# Fitting a minibinder to a transposase IS200-like domain-containing protein

The surface covered by the binder was a patchwork of short helical stretches and loops, where aromatic rings, proline and leucine lay among charged side chains. It belonged to our target, a transposase IS200-like domain-containing protein.

Target sequence: MSRYRRMYVPGGTYFFTVNLAERGSDLLLREINLLRSAYAAAIKEHPVRCEAMVILPDHLHAVWTLPSDDADFSIRWQKIKTAFSKNCPSVGSPNESKRRKGERGIWQRRFWEHCIRDQADFAAHVDYCHWNPVKHGFVERPEDWPFSTMQRRVGETHA

Starting binder, 82 residues: MRRILRRIRRLARRVIRRVLRRSGGFIVTAIIVQLRVYPNPNNPGSYIIRLSIVLIKRSRRTGKIRVRVWVYLFDESAEDLI

Folding the sequences together gives this model.
Amino acid sequence: MSRYRRMYVPGGTYFFTVNLAERGSDLLLREINLLRSAYAAAIKEHPVRCEAMVILPDHLHAVWTLPSDDADFSIRWQKIKTAFSKNCPSVGSPNESKRRKGERGIWQRRFWEHCIRDQADFAAHVDYCHWNPVKHGFVERPEDWPFSTMQRRVGETHA
Amino acid sequence: MRRILRRIRRLARRVIRRVLRRSGGFIVTAIIVQLRVYPNPNNPGSYIIRLSIVLIKRSRRTGKIRVRVWVYLFDESAEDLI
């Protein structure tokens, strides 16, 4: 029995990786305010609970819990990507890929998802989001990265 | 409130100027400044103002991105914030 199908679970909790097309880009941070606006607009139209999120220079990770009657995480990412790309400063260079009017080429077309199975899996992926900037060598502690939901916990861990 | 914000603004400008002078060999691609305010867990009745300054730069030699983050904390009573 084949098992390669993307799983859609209404009300499910998922971990995502969403990448820019350009490796080594800093665009997500350079345009962080645009990304915030694009995210907010998409979530206003298509609500979702953000359990954890981290923005890196060229990719992001998120843990989302979808509404109980909703499994469409794809529309949410589509709306975010479209709004970000639409308002992103133009790259000016006409890509001559007439075969591919992908027009902007800002994002990788495919994102990656993992359906969260249980509480241990959930905790591990939340930790992954928060520790990712340390893993990349950008900061020494998760709480130092400004573009992370770890900021919600700042002030709770000082003892 | 205005006095602490002015002090924070001065500090941020001074840090940014120093960082820009010292970035030889790199192209600065962004500087991001973030402020957050939250209750001080170690001193009830006061607040922490957290200033984060993020420098993003790209090596002229290798093209690789480097990110530097500076964090400054200010401990202010609730009355000083009003």
């Amino acid at each position: 029995m084949s098992r390669y199908r993307r799983m859609y679970v209404p009300g499910g909790t998922y971990f995502f990786t969403v990448n820019l097309a350009e490796r080594g880009s800093d665009l997500l941070l350079r345009e962080i305010n645009l990304l915030r606006s694009a995210y907010a607009a998409a979530i206003k139209e298509h609500p979702v609970r953000c359990e954890a999120m981290v923005i890196l220079p060229d990719h992001l990770h998120a843990v989302w819990t979808l509404p109980s009657d909703d499994a469409d995480f794809s529309i949410r990412w589509q709306k975010i990507k479209t709004a970000f790309s639409k308002n992103c400063p133009s790259v000016g260079s006409p890509n001559e890929s007439k075969r591919r009017k992908g027009e902007r080429g800002i994002w990788q077309r495919r994102f990656w998802e993992h359906c969260i199975r249980d509480q241990a899996d959930f905790a591990a992926h939340v930790d992954y989001c928060h520790w990712n900037p340390v893993k990349h060598g950008f900061v020494e502690r998760p709480e130092d990265w400004p573009f992370s939901t770890m900021q919600r916990r700042v002030g709770e861990t000082h003892a | 409130m205005r006095r602490i914000l002015r002090r924070i603004r001065r500090l941020a400008r001074r840090v940014i100027r120093r960082v820009l002078r010292r970035s030889g060999g790199f192209i600065v691609t962004a500087i991001i400044v973030q402020l957050r305010v939250y209750p001080n867990p170690n001193n009830p009745g006061s607040y922490i103002i957290r200033l984060s300054i993020v420098l993003i730069k790209r090596s002229r030699r290798t093209g690789k991105i480097r990110v530097r983050v500076w964090v400054y904390l200010f401990d202010e009573s609730a009355e000083d914030l009003i």

All structures and outcomes here were computed rather than measured, so real binding may differ.

The binder met this surface with three strands. We followed it through a series of candidates, each made by replacing residues in the best design so far, the template, and then compared with it. Residues belong to the binder unless marked as the target's.

## The first and second strands

The first candidate changed Leu35 to Ile, at a first-strand position with no lasting contact with the target. Affinity was expected to stay about the same, and the template was kept. Isoleucine made no lasting contact either, which probably explained the indifference.

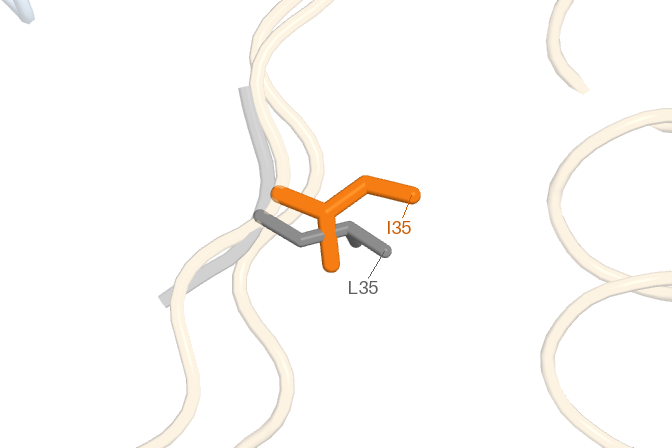
Leu35 to Ile, with no target residue near enough to draw; close-ups show old side chains in gray, new ones in orange and target residues in blue. These views use one predicted model apiece and draw its polar contacts as dashes; the description keeps to bonds found in a majority of the models.

Next door, Gln34 grazed target Arg36 and Pro146. Changing Gln34 to Ser was expected to reduce affinity. Serine kept only a faint touch on target Pro146, suggesting that it was too short to fill this spot.

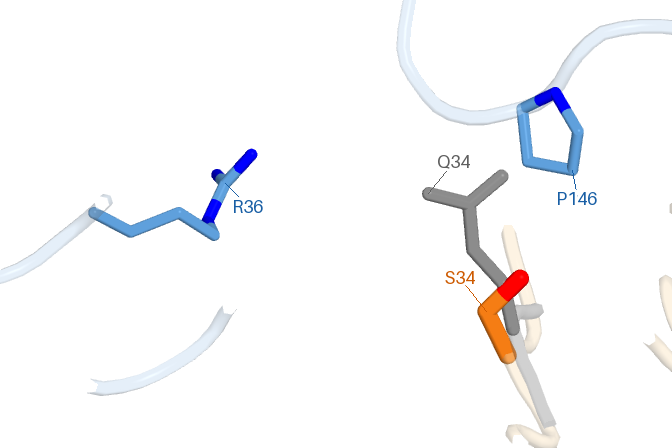
Gln34 to Ser, beside target Arg36 and Pro146.

Gln34 to Ser then came paired with Arg50 to Val, on the second strand, where the arginine hydrogen-bonded to the backbone of target Glu143. The pair was expected to reduce affinity greatly. The binder could no longer be placed reliably on the target. Since serine alone had cost less, valine apparently added to the damage, perhaps by removing a polar link.

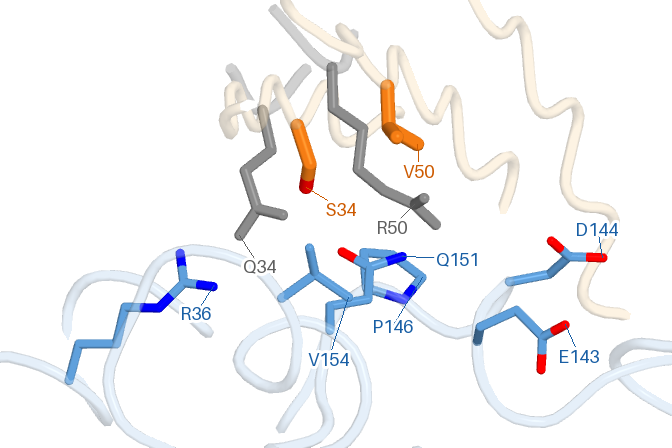
Arg50 to Val and Gln34 to Ser, with target Arg36, Glu143, Asp144 and Pro146.

Another candidate combined Val37 to Ile with Ile56 to Leu. Val37 had no stable partner on the target, while Ile56, on the second strand, rested against target Asp26 and Leu29. These replacements were expected to enhance affinity, and both entered the template. Leu56 kept those neighbors and also reached target Arg30, although Arg58 lost its hydrogen bond to the backbone of target Gly24. Leucine branches farther from the backbone and may have fitted better, but neither replacement was tested alone.

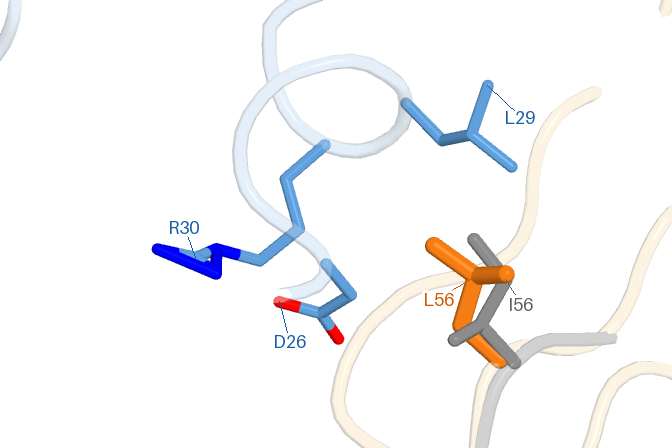
Ile56 to Leu, with target Asp26, Leu29 and Arg30.

On this new template came Ile32 to Phe and Ser52 to Asn. Ile32, on the first strand, lay against target Leu29 and Phe147, and Ser52, on the second, against target Pro146. A large reduction in affinity was expected. Yet those contacts survived, and the phenylalanine also reached the target's own Ile32. The contacts did not explain the loss, though crowding by larger side chains was possible.

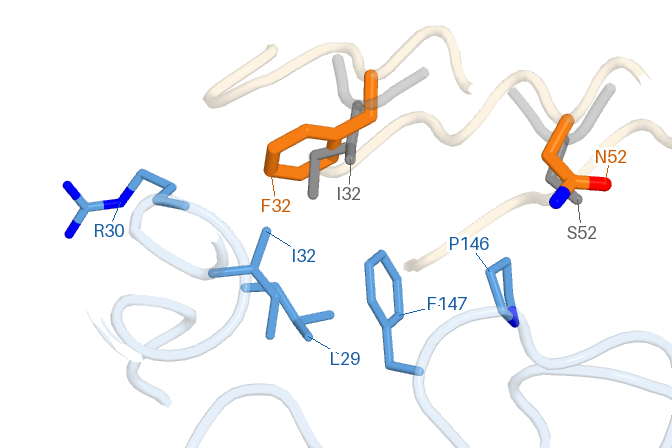
Ile32 to Phe and Ser52 to Asn, with target Leu29, Ile32, Pro146 and Phe147.

Ala30 to Lys and Gln34 to Val followed. Ala30 touched target Arg30; in this template, Gln34 leaned on target Pro146 and hydrogen-bonded to its backbone and to target Arg36. Expected affinity hardly moved, and neither replacement was kept. Lysine added a hydrogen bond to the backbone of target Arg30, while valine retained only the proline packing. Leu56 slipped off target Asp26, and Val69 off target Pro146. Gains and losses may have cancelled.

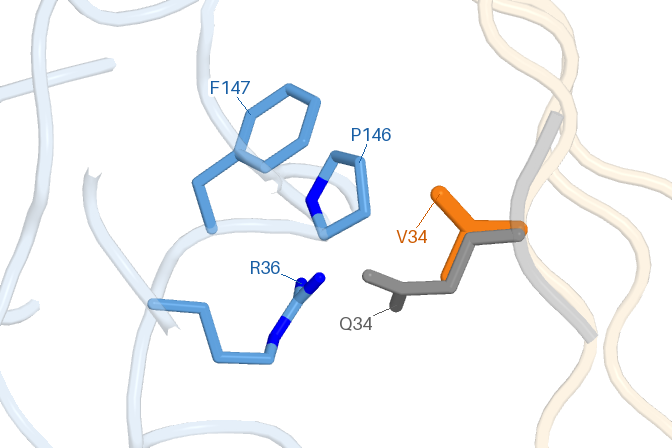
Gln34 to Val, near target Arg36, Pro146 and Phe147.

The next candidate carried Ala30 to Met, Tyr38 to Gln, Pro41 to Glu and Leu56 to Val. Ala30 and Leu56 shared the patch around target Arg30, Tyr38 covered target Val154 and Gly155, and the loop residue Pro41 held target His158 through packing and a backbone hydrogen bond. The combination was expected to reduce affinity sharply.

Methionine spread across target Asp26, Leu29 and Arg30, and Arg58 regained its bond to target Gly24. However, Val56 reached only target Asp26, Gln38 merely brushed target Gln151, and Glu41 had no steady partner. Lost packing at several sites probably outweighed the gains.

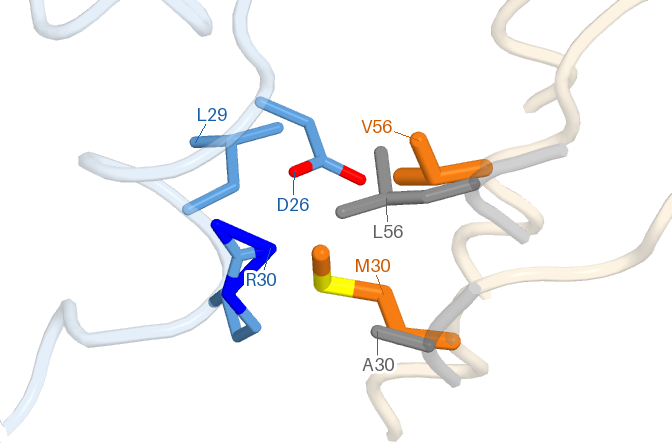
Leu56 to Val and Ala30 to Met, with target Asp26, Leu29 and Arg30.

## The third strand and its neighbors

On the third strand, Ile65 sat against target Asp26. The replacement of Ile65 with Lys was expected to reduce affinity. Lysine kept that contact and even formed a salt bridge with target Glu22. An exposed ion pair competes with water, and this one may not have made up for losing a branched hydrophobic side chain.

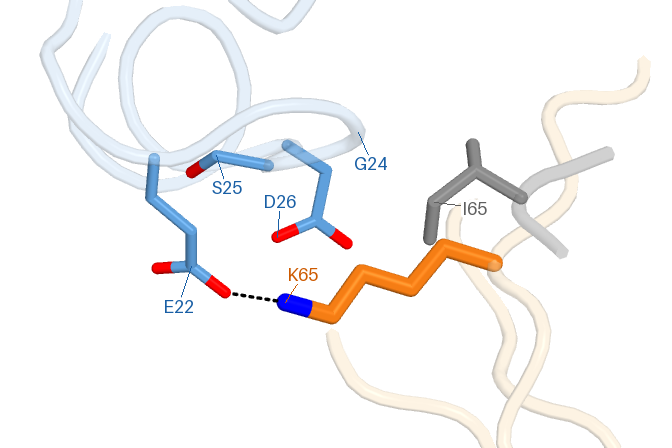
Ile65 to Lys, with target Glu22, Gly24, Ser25 and Asp26.

Arg50 to Phe, Val54 to Ile, Arg58 to Phe and Val69 to Asp arrived together. Arg50 now bonded to target Glu143, Asp144 and Gln151, while Arg58 skimmed target Gly24 and Asp26. Val54 covered target Pro146 and Phe147, and Val69 touched target Val139, Trp145 and Pro146. Affinity was expected to fall steeply, and no dependable binding arrangement emerged. Placing aspartate against a hydrophobic patch was one plausible cause among several.

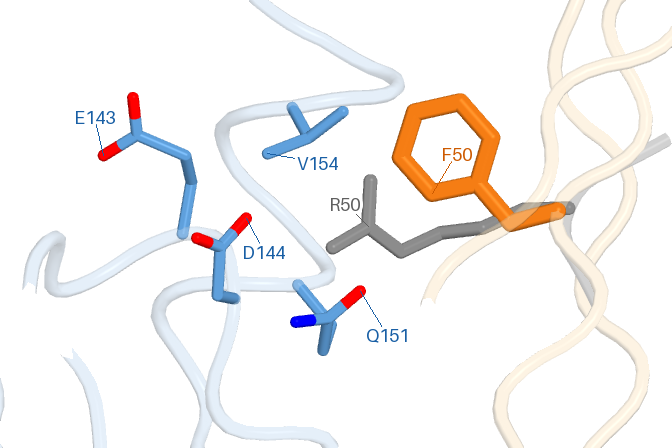
Arg50 to Phe, laid onto the template's pose, with target Glu143, Asp144, Gln151 and Val154.

Val67 nestled against two aromatic residues, target Phe138 and Trp145. Changing Val67 to Trp was expected to reduce affinity greatly. The binder's position became uncertain, most likely because the large indole ring could not fit where valine had been.

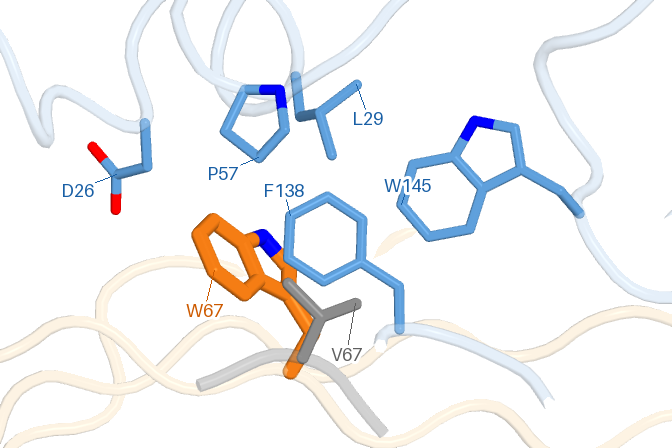
Val67 to Trp, among target Leu29, Pro57, Phe138 and Trp145.

We then saw Asn40 to Gly, at a loop position without steady contact, together with Arg58 to Tyr, at the fringe near target Gly24 and Asp26. This candidate was expected to reduce affinity. Gly40 grazed target His158, Tyr58 held nothing consistently, and Tyr38 gained hydrogen bonds to target Gln151. These contacts gave no clear explanation; a looser loop or the loss of positive charge near target Asp26 might have contributed.

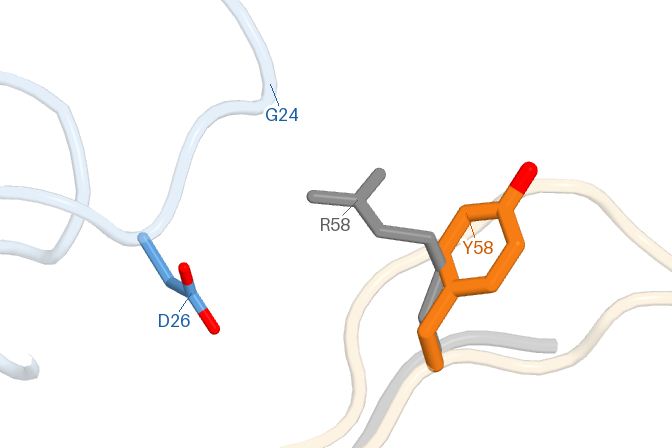
Arg58 to Tyr, near target Gly24 and Asp26.

## The hydrophobic center and its polar border

Ile32 to Met was paired with Asn42 to Leu. Ile32 contacted target Leu29 and Phe147, whereas Asn42 sat in a loop with no regular target partner. The expected result was a large reduction in affinity. Methionine reached the same residues and Leu42 remained unengaged, but Ser52 lost its contact with target Pro146. As in the phenylalanine candidate, isoleucine's compact shape may have been missed, although both cases included a second replacement.

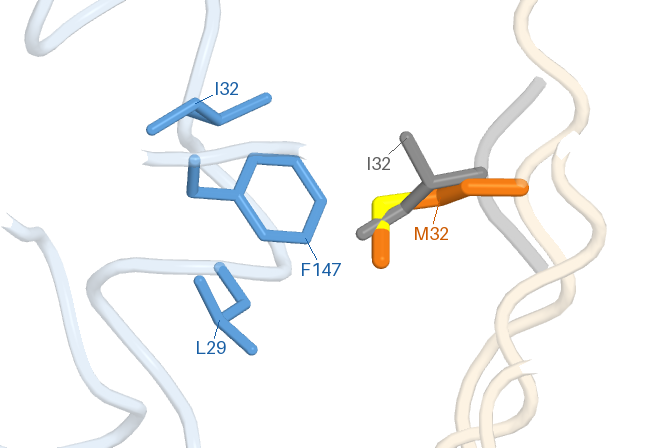
Ile32 to Met, with target Leu29, Ile32 and Phe147.

Another candidate brought Thr29 to Arg, Gln34 to Asp, Asn42 to Lys and Arg50 to Glu. Asn42 was free of the target, but Thr29 hydrogen-bonded to target Asp26, Gln34 to target Arg36 and Pro146, and Arg50 engaged target Glu143, Asp144 and Gln151. Together they were expected to reduce affinity severely, and no trustworthy complex was obtained. The new carboxylates could not donate hydrogen bonds as before, and may have been repelled by the target's acidic patch.

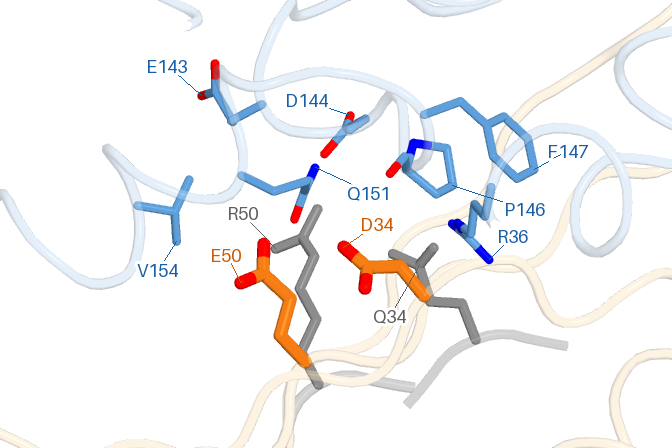
Gln34 to Asp and Arg50 to Glu, laid onto the template's pose, with target Arg36, Glu143, Asp144 and Pro146.

Back at the contact with target Asp26, Ile65 to Asp was tried alone. It was expected to reduce affinity greatly, and left the binder without a reliable placement. Repulsion between neighboring aspartates, on top of lost hydrophobic packing, would explain why it fared worse than lysine.

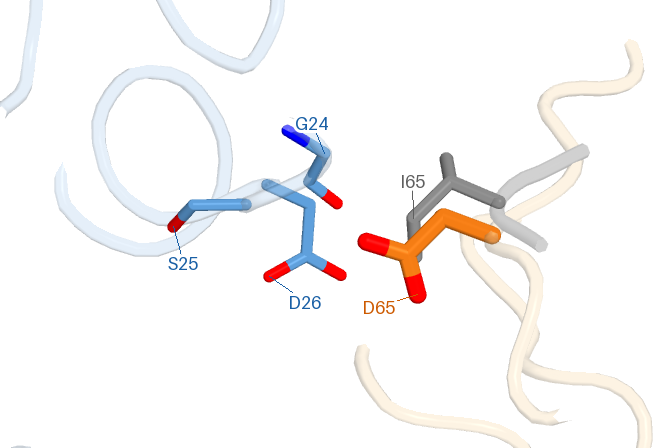
Ile65 to Asp, with target Gly24, Ser25 and Asp26.

Val67 to Met revisited the site against target Phe138 and Trp145. A large drop in affinity was expected. Methionine still touched both rings, while Arg58 came close to the like-charged target Arg30. Taken with the tryptophan result, this suggested a space suited to a compact, branched side chain.

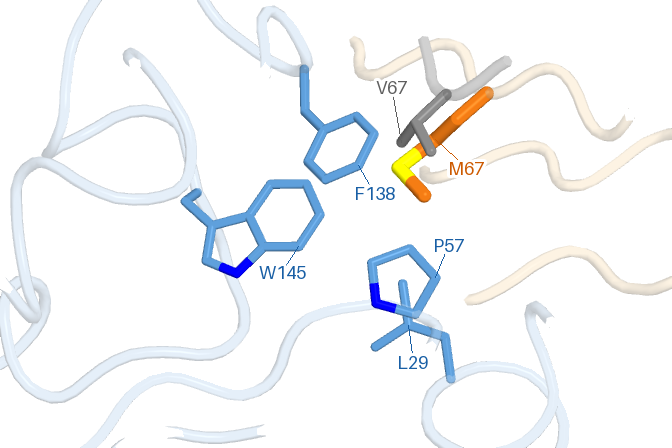
Val67 to Met, among target Leu29, Pro57, Phe138 and Trp145.

## The acidic edges

Ile65 to Leu changed only the branching of the side chain resting on target Asp26. This replacement was expected to enhance affinity, and it joined the template. Leucine kept the contact and extended to target Pro57. Elsewhere, binder Arg36 formed a salt bridge with target Glu156, Tyr38 settled against that same glutamate, and Arg58 recovered its bond to target Gly24. Leucine's shape may have seated the whole sheet better.

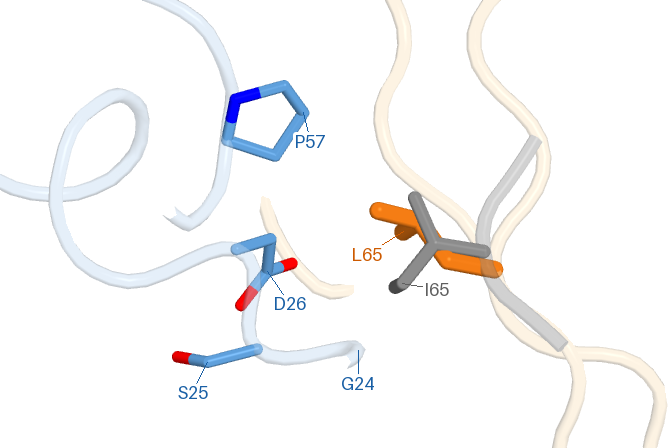
Ile65 to Leu, with target Gly24, Ser25, Asp26 and Pro57.

Next came Leu20 to Arg in the helix, with Thr29 to Asn, Tyr47 to Arg and Leu73 to Arg on the first, second and third strands. Only Thr29 had held the target steadily, by its hydrogen bond to target Asp26. Enhanced affinity was expected, and all four were carried forward.

Asn29 preserved that bond, and Arg20 and Arg47 found no lasting partners. Arg73 formed a salt bridge with target Asp144 and a hydrogen bond to the backbone of target Glu143, despite lying near target Arg141. This new attachment was the likeliest contributor, though it was never isolated.

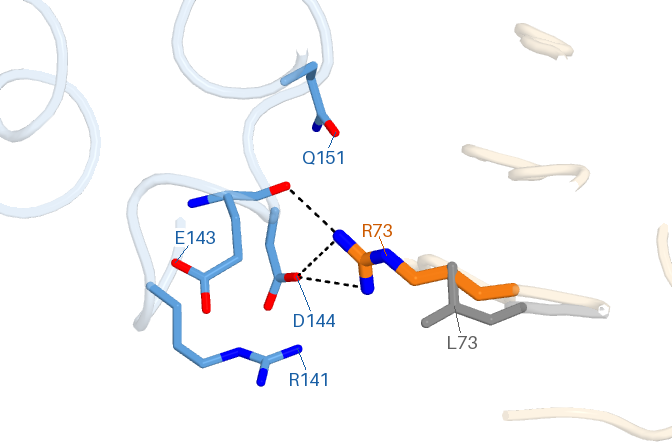
Leu73 to Arg, with target Arg141, Glu143, Asp144 and Gln151.

That template received Asn29 to Arg, Arg50 to Glu, Val67 to Ile and Asp75 to Pro. Asn29 bonded to target Asp26, Arg50 by now engaged target Gln151 and Glu156, Val67 met target Phe138 and Trp145, and Asp75 had no steady contact. Affinity was expected to remain about level, so the template stood.

Arg29 made a salt bridge with target Asp26 but approached target Arg30, and Leu56 lost touch with that aspartate. Ile67 retained both aromatic contacts, while Glu50 only skimmed target Glu143 and Gln151. Losing Arg50 was thus tolerable here, perhaps because Arg73 now held the acidic patch or the other replacements compensated.

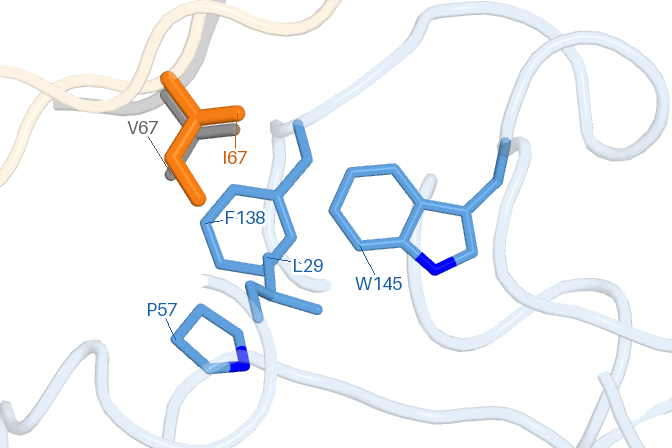
Val67 to Ile, among target Leu29, Pro57, Phe138 and Trp145.

## The whole interface

The best design combined Leu20 to Arg, Thr29 to Asn, Val37 to Ile, Tyr47 to Arg, Ile56 to Leu, Ile65 to Leu and Leu73 to Arg. Together these were expected to enhance affinity greatly over the start, and the interface was predicted with confidence.

Final binder: MRRILRRIRRLARRVIRRVRRRSGGFIVNAIIVQLRIYPNPNNPGSRIIRLSIVLLKRSRRTGKLRVRVWVYRFDESAEDLI

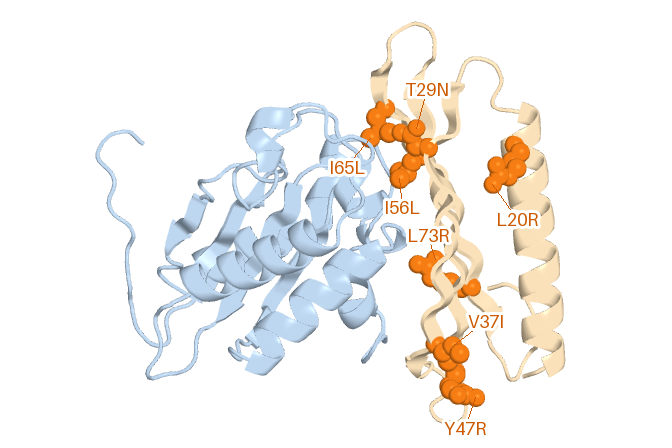
The final complex, with the target pale blue, the binder pale orange and side chains that differ from the start as orange spheres.

So what did this target want? At the center, the predictions favored compact, branched hydrophobic residues: Ile32 against target Leu29 and Phe147, Val54 and Val69 around target Pro146, and valine at 67 against target Phe138 and Trp145, where isoleucine also appeared tolerable. Beside target Asp26 they favored leucine at 65 and, on less direct evidence, at 56.

Around that center, they favored polar side chains with partners: a hydrogen-bond donor at 29 for target Asp26, glutamine over serine at 34, and arginines at 36, 50 and 73 facing target Glu156 and Asp144. They disfavored long or bulky residues at 67 and probably 32, either charge at 65, and, in the combinations tried, removing Arg50 without Arg73 in place.